Biochemist: The target is an HPt domain-containing protein from Gammaproteobacteria, possibly just one domain of it, and the binder is a nanobody.

Target: MEAINIQFSVLQERYRNTMPEKRVVLEHAWELMCSDLKNPAGLKELFPLVHRLAGSASSYGFEHLGDAALRVHDILDRHRVRGGQLEPADVAALVHELKPQMEQLIQALALETDR

Starting design: QVQLVESGGGLVQAGGSLRLSCAASGIIFSISPMGWYRQAPGKERELVAGIGSGGRPLYYADSVKGRFTISRDNAKNTVYLQMNSLKPEDTAVYYCAAGDAGEDIFKYWGQGTQVTVSS

Modelled complex:
Amino acid sequence: MEAINIQFSVLQERYRNTMPEKRVVLEHAWELMCSDLKNPAGLKELFPLVHRLAGSASSYGFEHLGDAALRVHDILDRHRVRGGQLEPADVAALVHELKPQMEQLIQALALETDR
Amino acid sequence: QVQLVESGGGLVQAGGSLRLSCAASGIIFSISPMGWYRQAPGKERELVAGIGSGGRPLYYADSVKGRFTISRDNAKNTVYLQMNSLKPEDTAVYYCAAGDAGEDIFKYWGQGTQVTVSS
């Protein structure tokens, strides 16, 4: 059991070490999405980042981070599946809905990178 | 073809300063996040600083906060790392890195520039 715990701790620490770059890329994608509602690049960047984070964080023991990512993922998935192509007004509504959950996700990442 | 070319490395005494530059081509610089990594011998690469395309610094490693400043000039397609109050533990190869759409890591890397801080 001790060897298994050491292996998980190493994997968890390696995952934590990826948090700084995840934070930069995620915050950048969110800024891009917010800055130009007609440009699909921000949403196209944001969704895969959130999807991968939502799928992996809890597995490495980062439950709070994983939960924050899932809340964002669910909002994004609903709009991506429904929209096909989003009109600027639909992107504006999406940004408004996302904002409180994105702020929580970014804060959760920052807490992990500051440790 | 993406190219990131670092410059400004060298030998400096502890307490000194260096300014690294990274000229980028082959990417849409105005929408690309940029970062600086470093790798000391026998250690894994670490992200030192990251900056969004709008010019806002988004990350500094705890070991460099207050001493290093990341910045960018989108008109020149260049990202900078101002390194002040250098310490021997800052000795490493410094790499410029650029993000790509939808990646949760920096995809493109420069060749690196050596920074050596003598005590």

How does the nanobody sit?

Structural biologist: It lies across a mostly helical surface. Numbering sequentially along each chain, without an antibody scheme, CDR1 meets target H28, CDR2 covers target residues from P20 to E31, and CDR3 reaches target E21, K22, V24, L49 and R52. Framework residues Y37 and L47 touch target E21 and P20, respectively. All structures and binding effects here are computed, not measured.

Biochemist: What does Y59A+F106G do to the nanobody?

Structural biologist: Both original rings rest on target V24, with Y59 also touching target P20 and F106 target E21. Predicted binding is far weaker, and no reliable pose emerges. Lost packing is a likely cause, though the two mutations cannot be separated.

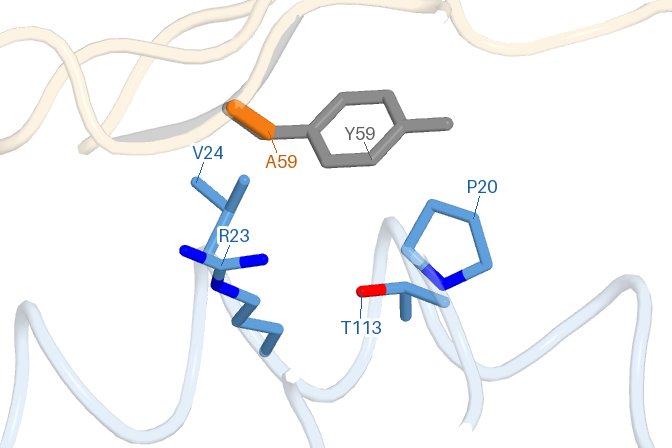
Y59A overlaid on the earlier pose near target P20, R23 and V24, with the old side chain gray, the new one orange and target residues blue. Throughout, dashed lines are the polar contacts of just the one model drawn; the text goes by what most predictions agree on, which may be fewer bonds.

Biochemist: And I31Y+G52T+A101H?

Structural biologist: The I31 backbone hydrogen-bonds to target H28, which G52 only grazes, and A101 brushes target E45. This variant is predicted to impair binding severely. Its placement is uncertain, but three larger side chains may be too much to accommodate together.

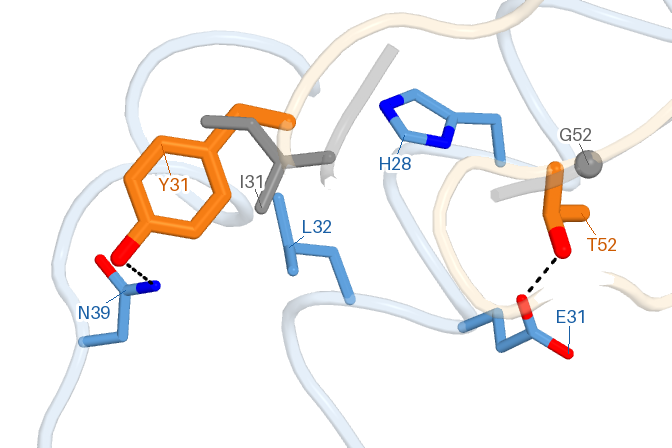
I31Y and G52T beside target H28, E31, L32 and N39.

Biochemist: What about P33E+R56G?

Structural biologist: P33 lies against target H28, while R56 forms salt bridges with target E27 and E31. Predicted binding is much weaker, with no dependable pose. Removing a positive charge and adding a negative one probably suits this acidic patch poorly.

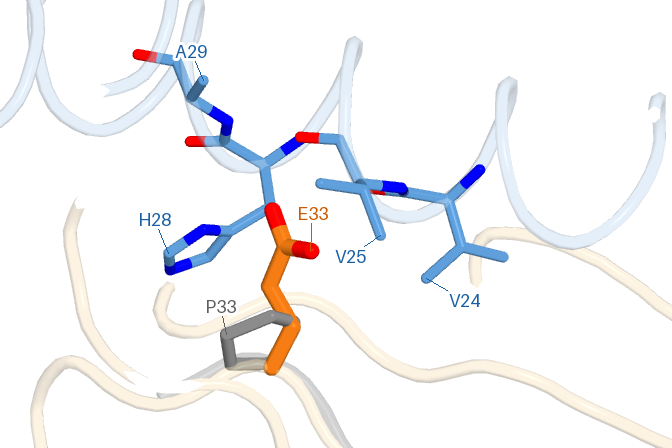
P33E superimposed on the earlier pose, with target V24, V25 and H28.

Biochemist: How does I51L+G102D fare?

Structural biologist: I51 has only glancing contact with target V24, and the G102 backbone hydrogen-bonds to target R52. The pair is predicted to impair binding greatly. No clear pose explains why, although CDR3 might need glycine's backbone freedom at 102.

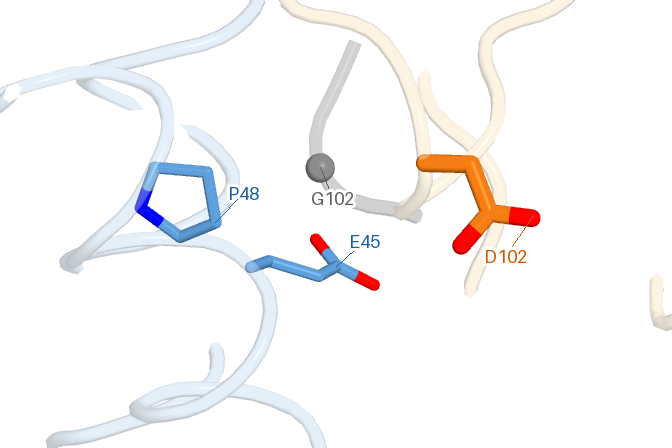
G102D laid onto the earlier pose near target E45 and P48.

Biochemist: What happens with I31L+G50K?

Structural biologist: I31 makes that backbone bond to target H28, and G50 just reaches target V24. Predicted binding is far weaker, and the nanobody cannot be placed reliably. A long, charged lysine may fit badly where glycine sits beside a nonpolar surface.

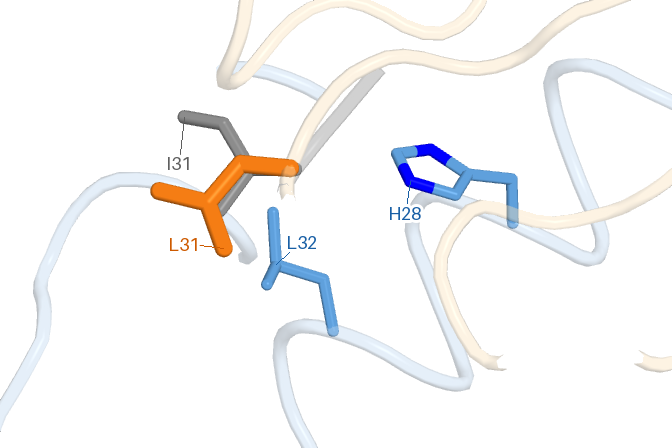
I31L overlaid on the earlier pose beside target H28 and L32.

Biochemist: And replacing two glycines, G50P+G102L?

Structural biologist: G50 skims target V24, while G102 bonds to target R52 through its backbone. These mutations are predicted to impair binding sharply, leaving no trustworthy pose. Either site may need glycine's small size or flexibility, consistent with the earlier variants there.

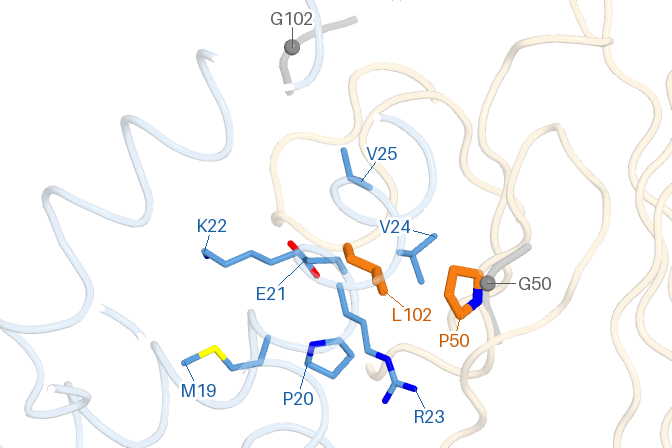
G50P and G102L on the earlier pose, with target residues M19 through V25.

Biochemist: What does P33D+L58W+E103V give?

Structural biologist: P33 touches target H28, L58 nestles against target V24, E27 and H28, and E103 lightly brushes target V25, L49 and R52. Predicted binding is much weaker. With the pose unresolved, crowding by tryptophan and an unwelcome charge at 33 are only possibilities.

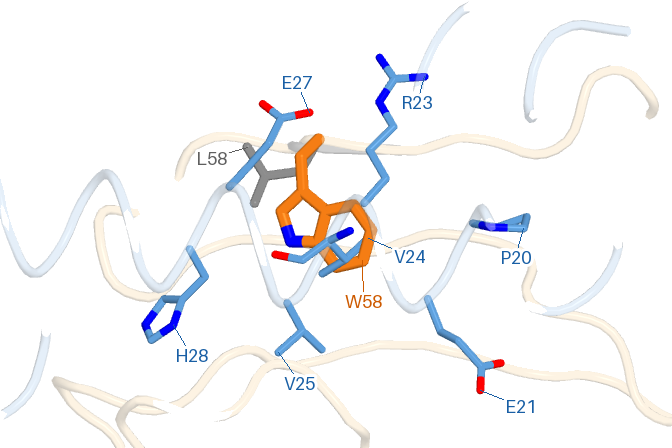
L58W superimposed on the earlier pose near target V24, E27 and H28.

Biochemist: How about G50N+I105Y+F106L?

Structural biologist: G50 grazes target V24, I105 leans on target E21, and F106 contacts both. The combination is predicted to impair binding heavily, so the starting design remains the running best. There is no reliable pose. Every replacement of G50 accompanies a large loss, suggesting limited room, but none occurs alone.

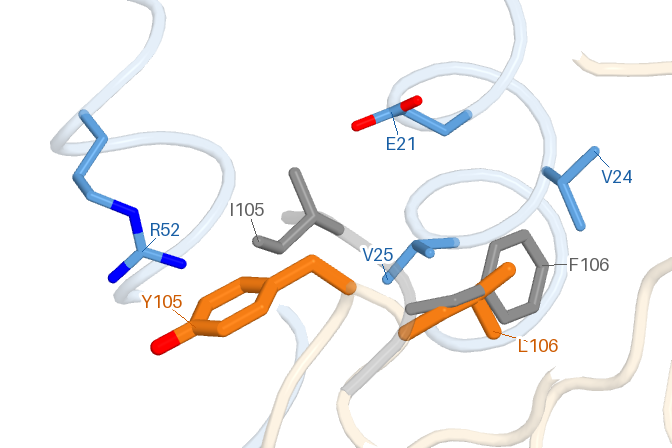
I105Y and F106L laid onto the earlier pose, with target E21, V24, V25 and R52.

Biochemist: What about F29S+G99L+K107H?

Structural biologist: None of the three original residues holds a steady target contact. Predicted binding is far stronger, and this becomes the running best, carrying all three mutations forward. L99 now packs against target V24 and V25, H107 hydrogen-bonds to target E21, and S29 stays out of steady contact.

Elsewhere, binder S53 gains packing on target H28 and binder I105 on target K22, while binder F106 loses its contacts and binder D104 its packing on target R52. Leucine plausibly fills a gap over the two nonpolar valines as histidine adds a polar anchor, but no single mutation can take the credit.

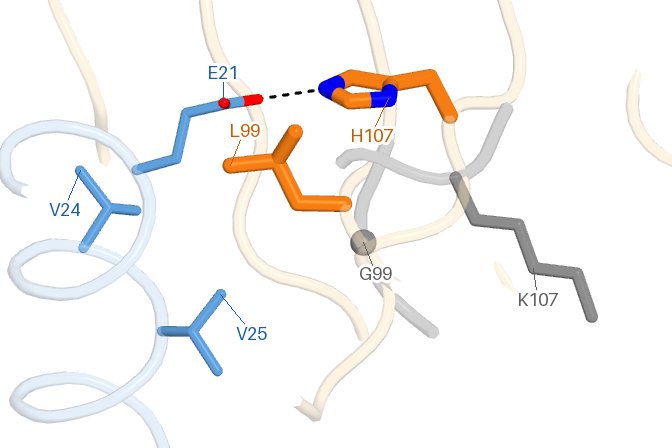
G99L and K107H with target E21, V24 and V25.

Biochemist: On that background, what does S32E+R56P do?

Structural biologist: S32 scarcely touches target H28, and R56 pairs with target E27 and E31. Against the running best, predicted binding is far weaker, with no settled pose. As with P33E+R56G, losing arginine while adding an acid probably spoils the charge match. Proline may also distort the loop.

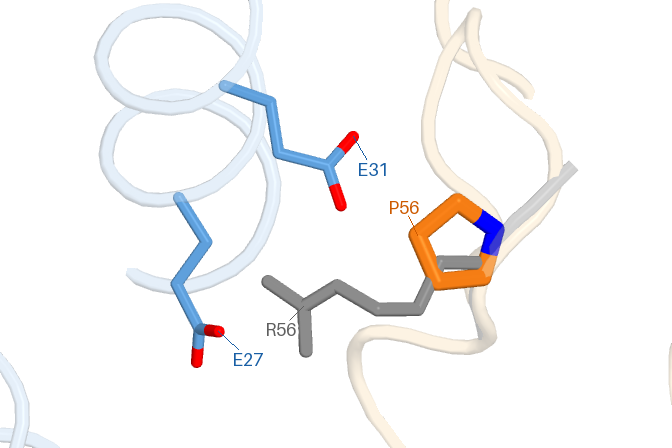
R56P overlaid on the earlier pose beside target E27 and E31.

Biochemist: And I31L+L58F+H107K?

Structural biologist: I31 has its backbone bond to target H28, L58 covers target V24, E27 and H28, and H107 bonds to target E21. The variant is predicted to impair binding greatly and has no dependable pose. Losing the histidine bond could matter, as could an aromatic ring fitting poorly at 58.

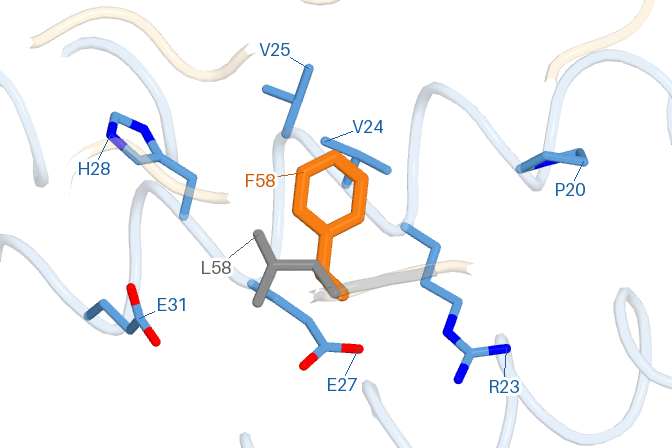
L58F on the earlier pose, with target V24, E27 and H28.

Biochemist: What comes of S53Y+L99V?

Structural biologist: S53 both hydrogen-bonds to and rests against target H28, and L99 covers target V24 and V25. Predicted binding is much weaker. Y53 makes backbone bonds to target H28 and E31 and packs against target E31, L32 and S35, but V99 hardly reaches target V25. Binder R56, A101 and I105 also lose packing on target E31, E45 and E21, respectively. The tyrosine's new contacts apparently fail to offset a looser fit elsewhere.

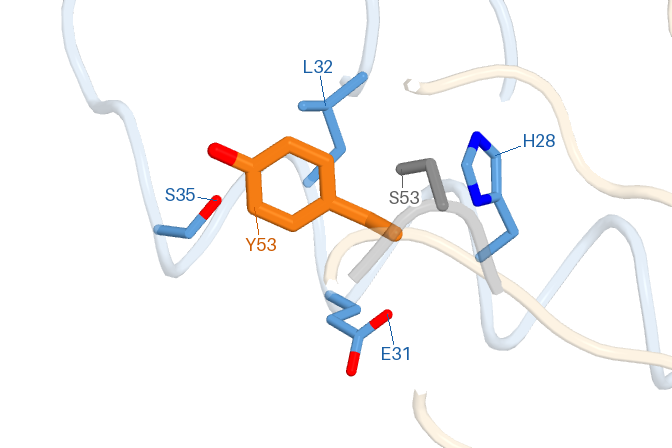
S53Y beside target H28, E31, L32 and S35.

Biochemist: How does I31F+F106S compare?

Structural biologist: I31 contributes its backbone bond to target H28, while F106 no longer has a steady partner. The pair is predicted to improve binding, and both mutations join the running best. F31 keeps the backbone bond and S106 makes no lasting contact, so the contacts do not explain the gain.

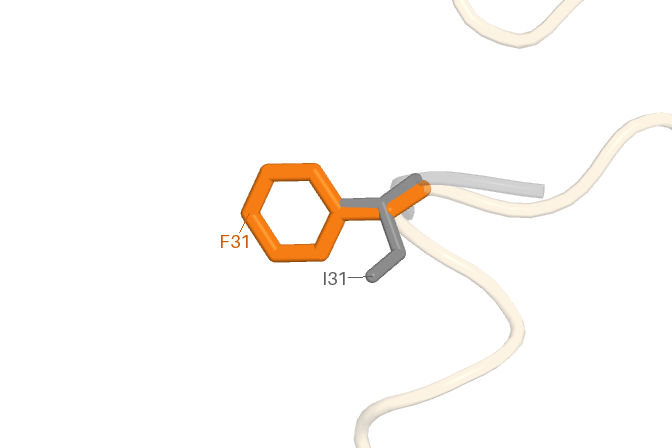
I31F, with no target residue close enough to be drawn.

Biochemist: What about G52S+D100L?

Structural biologist: G52 only brushes target H28, and D100 has no consistent contact. Predicted binding is stronger, so both are carried into the running best. S52 hydrogen-bonds to target E31, while L100 finds no steady partner. Binder F31 now packs against target L32 and N39, although binder E103 loses a backbone bond to target R52. The small hydroxyl may supply a useful bond without crowding, and removing an acid may also help near the target's glutamates.

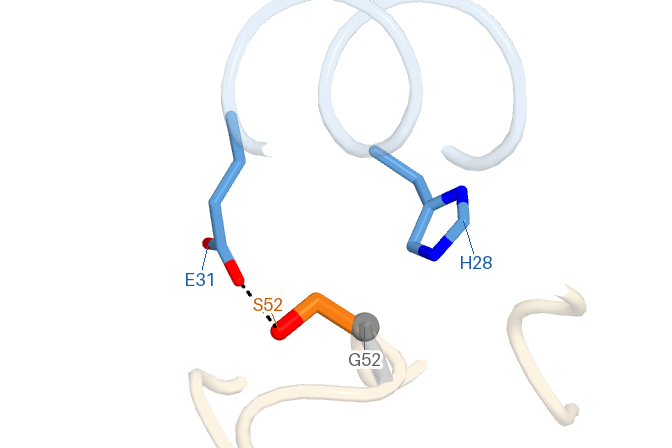
G52S with target H28 and E31.

Biochemist: And P33Q+D104Q?

Structural biologist: P33 now sits against target V24 and H28, and D104 forms a salt bridge with target R52. Predicted binding becomes far weaker, and no convincing pose remains. Glutamine cannot preserve the charge pair at 104 and may fit poorly in proline's compact site.

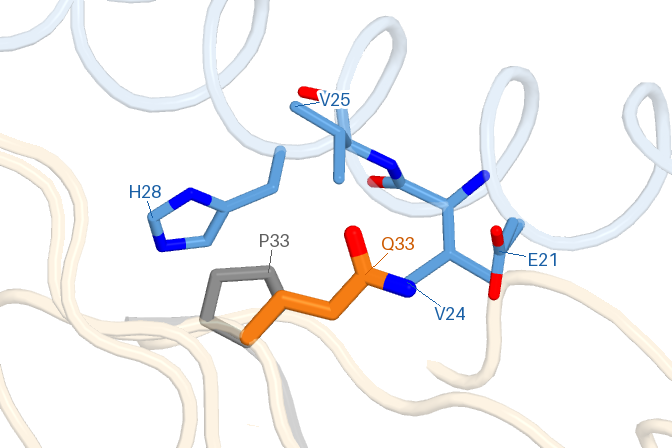
P33Q superimposed on the earlier pose near target E21, V24, V25 and H28.

Biochemist: What does P33T+L58E do?

Structural biologist: Both original residues contact target V24 and H28, and L58 also meets target E27. These mutations are predicted to impair binding severely. The pose is uncertain, but glutamate at 58 would trade nonpolar packing for a like charge beside target E27, and losing proline may add to the cost.

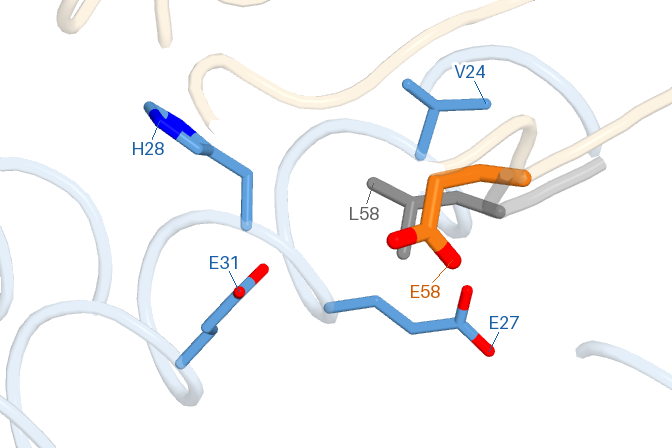
L58E with target V24, E27, H28 and E31.

Biochemist: How about P33G+S53R?

Structural biologist: P33 rests on target V24 and H28, while S53 holds that histidine through packing and through backbone and side-chain hydrogen bonds. Predicted binding is far weaker. G33 merely grazes target H28, and R53 only skims target H28, E31 and L32. Binder F31 loses its packing on target L32 and N39, and binder E103 swaps its salt bridge with target R52 for a backbone bond. Binder S32 gains a backbone bond to target H28, which seems too little to replace the close fit there.

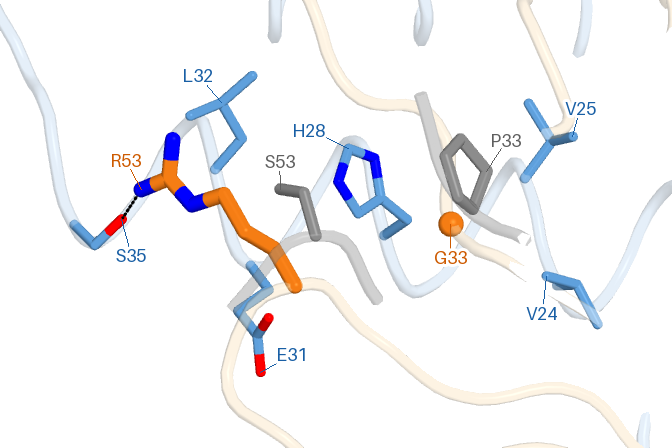
P33G and S53R near target V24, H28, E31 and L32.

Biochemist: Which design is best overall?

Structural biologist: The one carrying F29S+I31F+G52S+G99L+D100L+F106S+K107H. Its predicted binding is far stronger than the starting design's, and its interface is modelled with confidence.

Final design: QVQLVESGGGLVQAGGSLRLSCAASGIISSFSPMGWYRQAPGKERELVAGISSGGRPLYYADSVKGRFTISRDNAKNTVYLQMNSLKPEDTAVYYCAALLAGEDISHYWGQGTQVTVSS

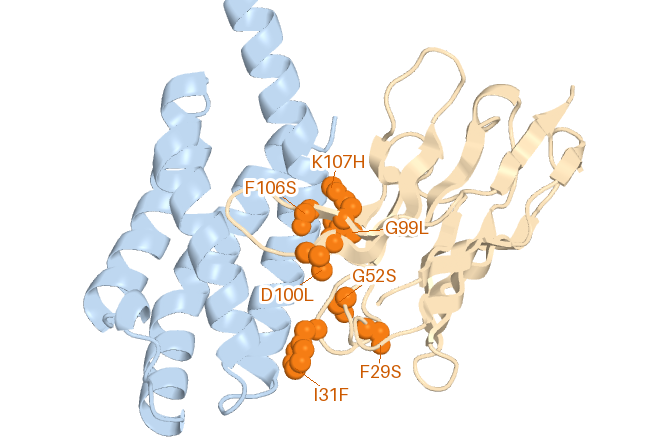
The whole final complex, with the target pale blue, the binder pale orange and side chains that differ from the start as orange spheres.

Biochemist: So what does this target want from a binder?

Structural biologist: The predictions favor close, largely nonpolar packing along the target helix from P20 to H28. Leucine at binder 99 reaches target V24 and V25, supported by compact P33, aliphatic L58 and I105, and aromatic Y59 on the binder. At the edge, binder F31 lies against target L32, N39 and A41.

Around that core, they favor matched polar partners: small serines at binder 52 and 53 for target E31 and H28, respectively, and binder Y37 and H107 for target E21. Binder R56 supplies positive charge to target E27 and E31, as binder K65 does to target D114, while binder E103 and D104 supply negative charge to target R52.

They disfavor variants that replace binder P33, G50 or G102, remove the charge at 56 or 104, enlarge 53, trim 59 or 99, or put an aromatic or acidic side chain at 58. Because the mutations always come in combination, each positional preference is an inference. Overall, the predictions favor filling the space over the target's valines while preserving the snug fit around its H28 and the salt bridges on either side.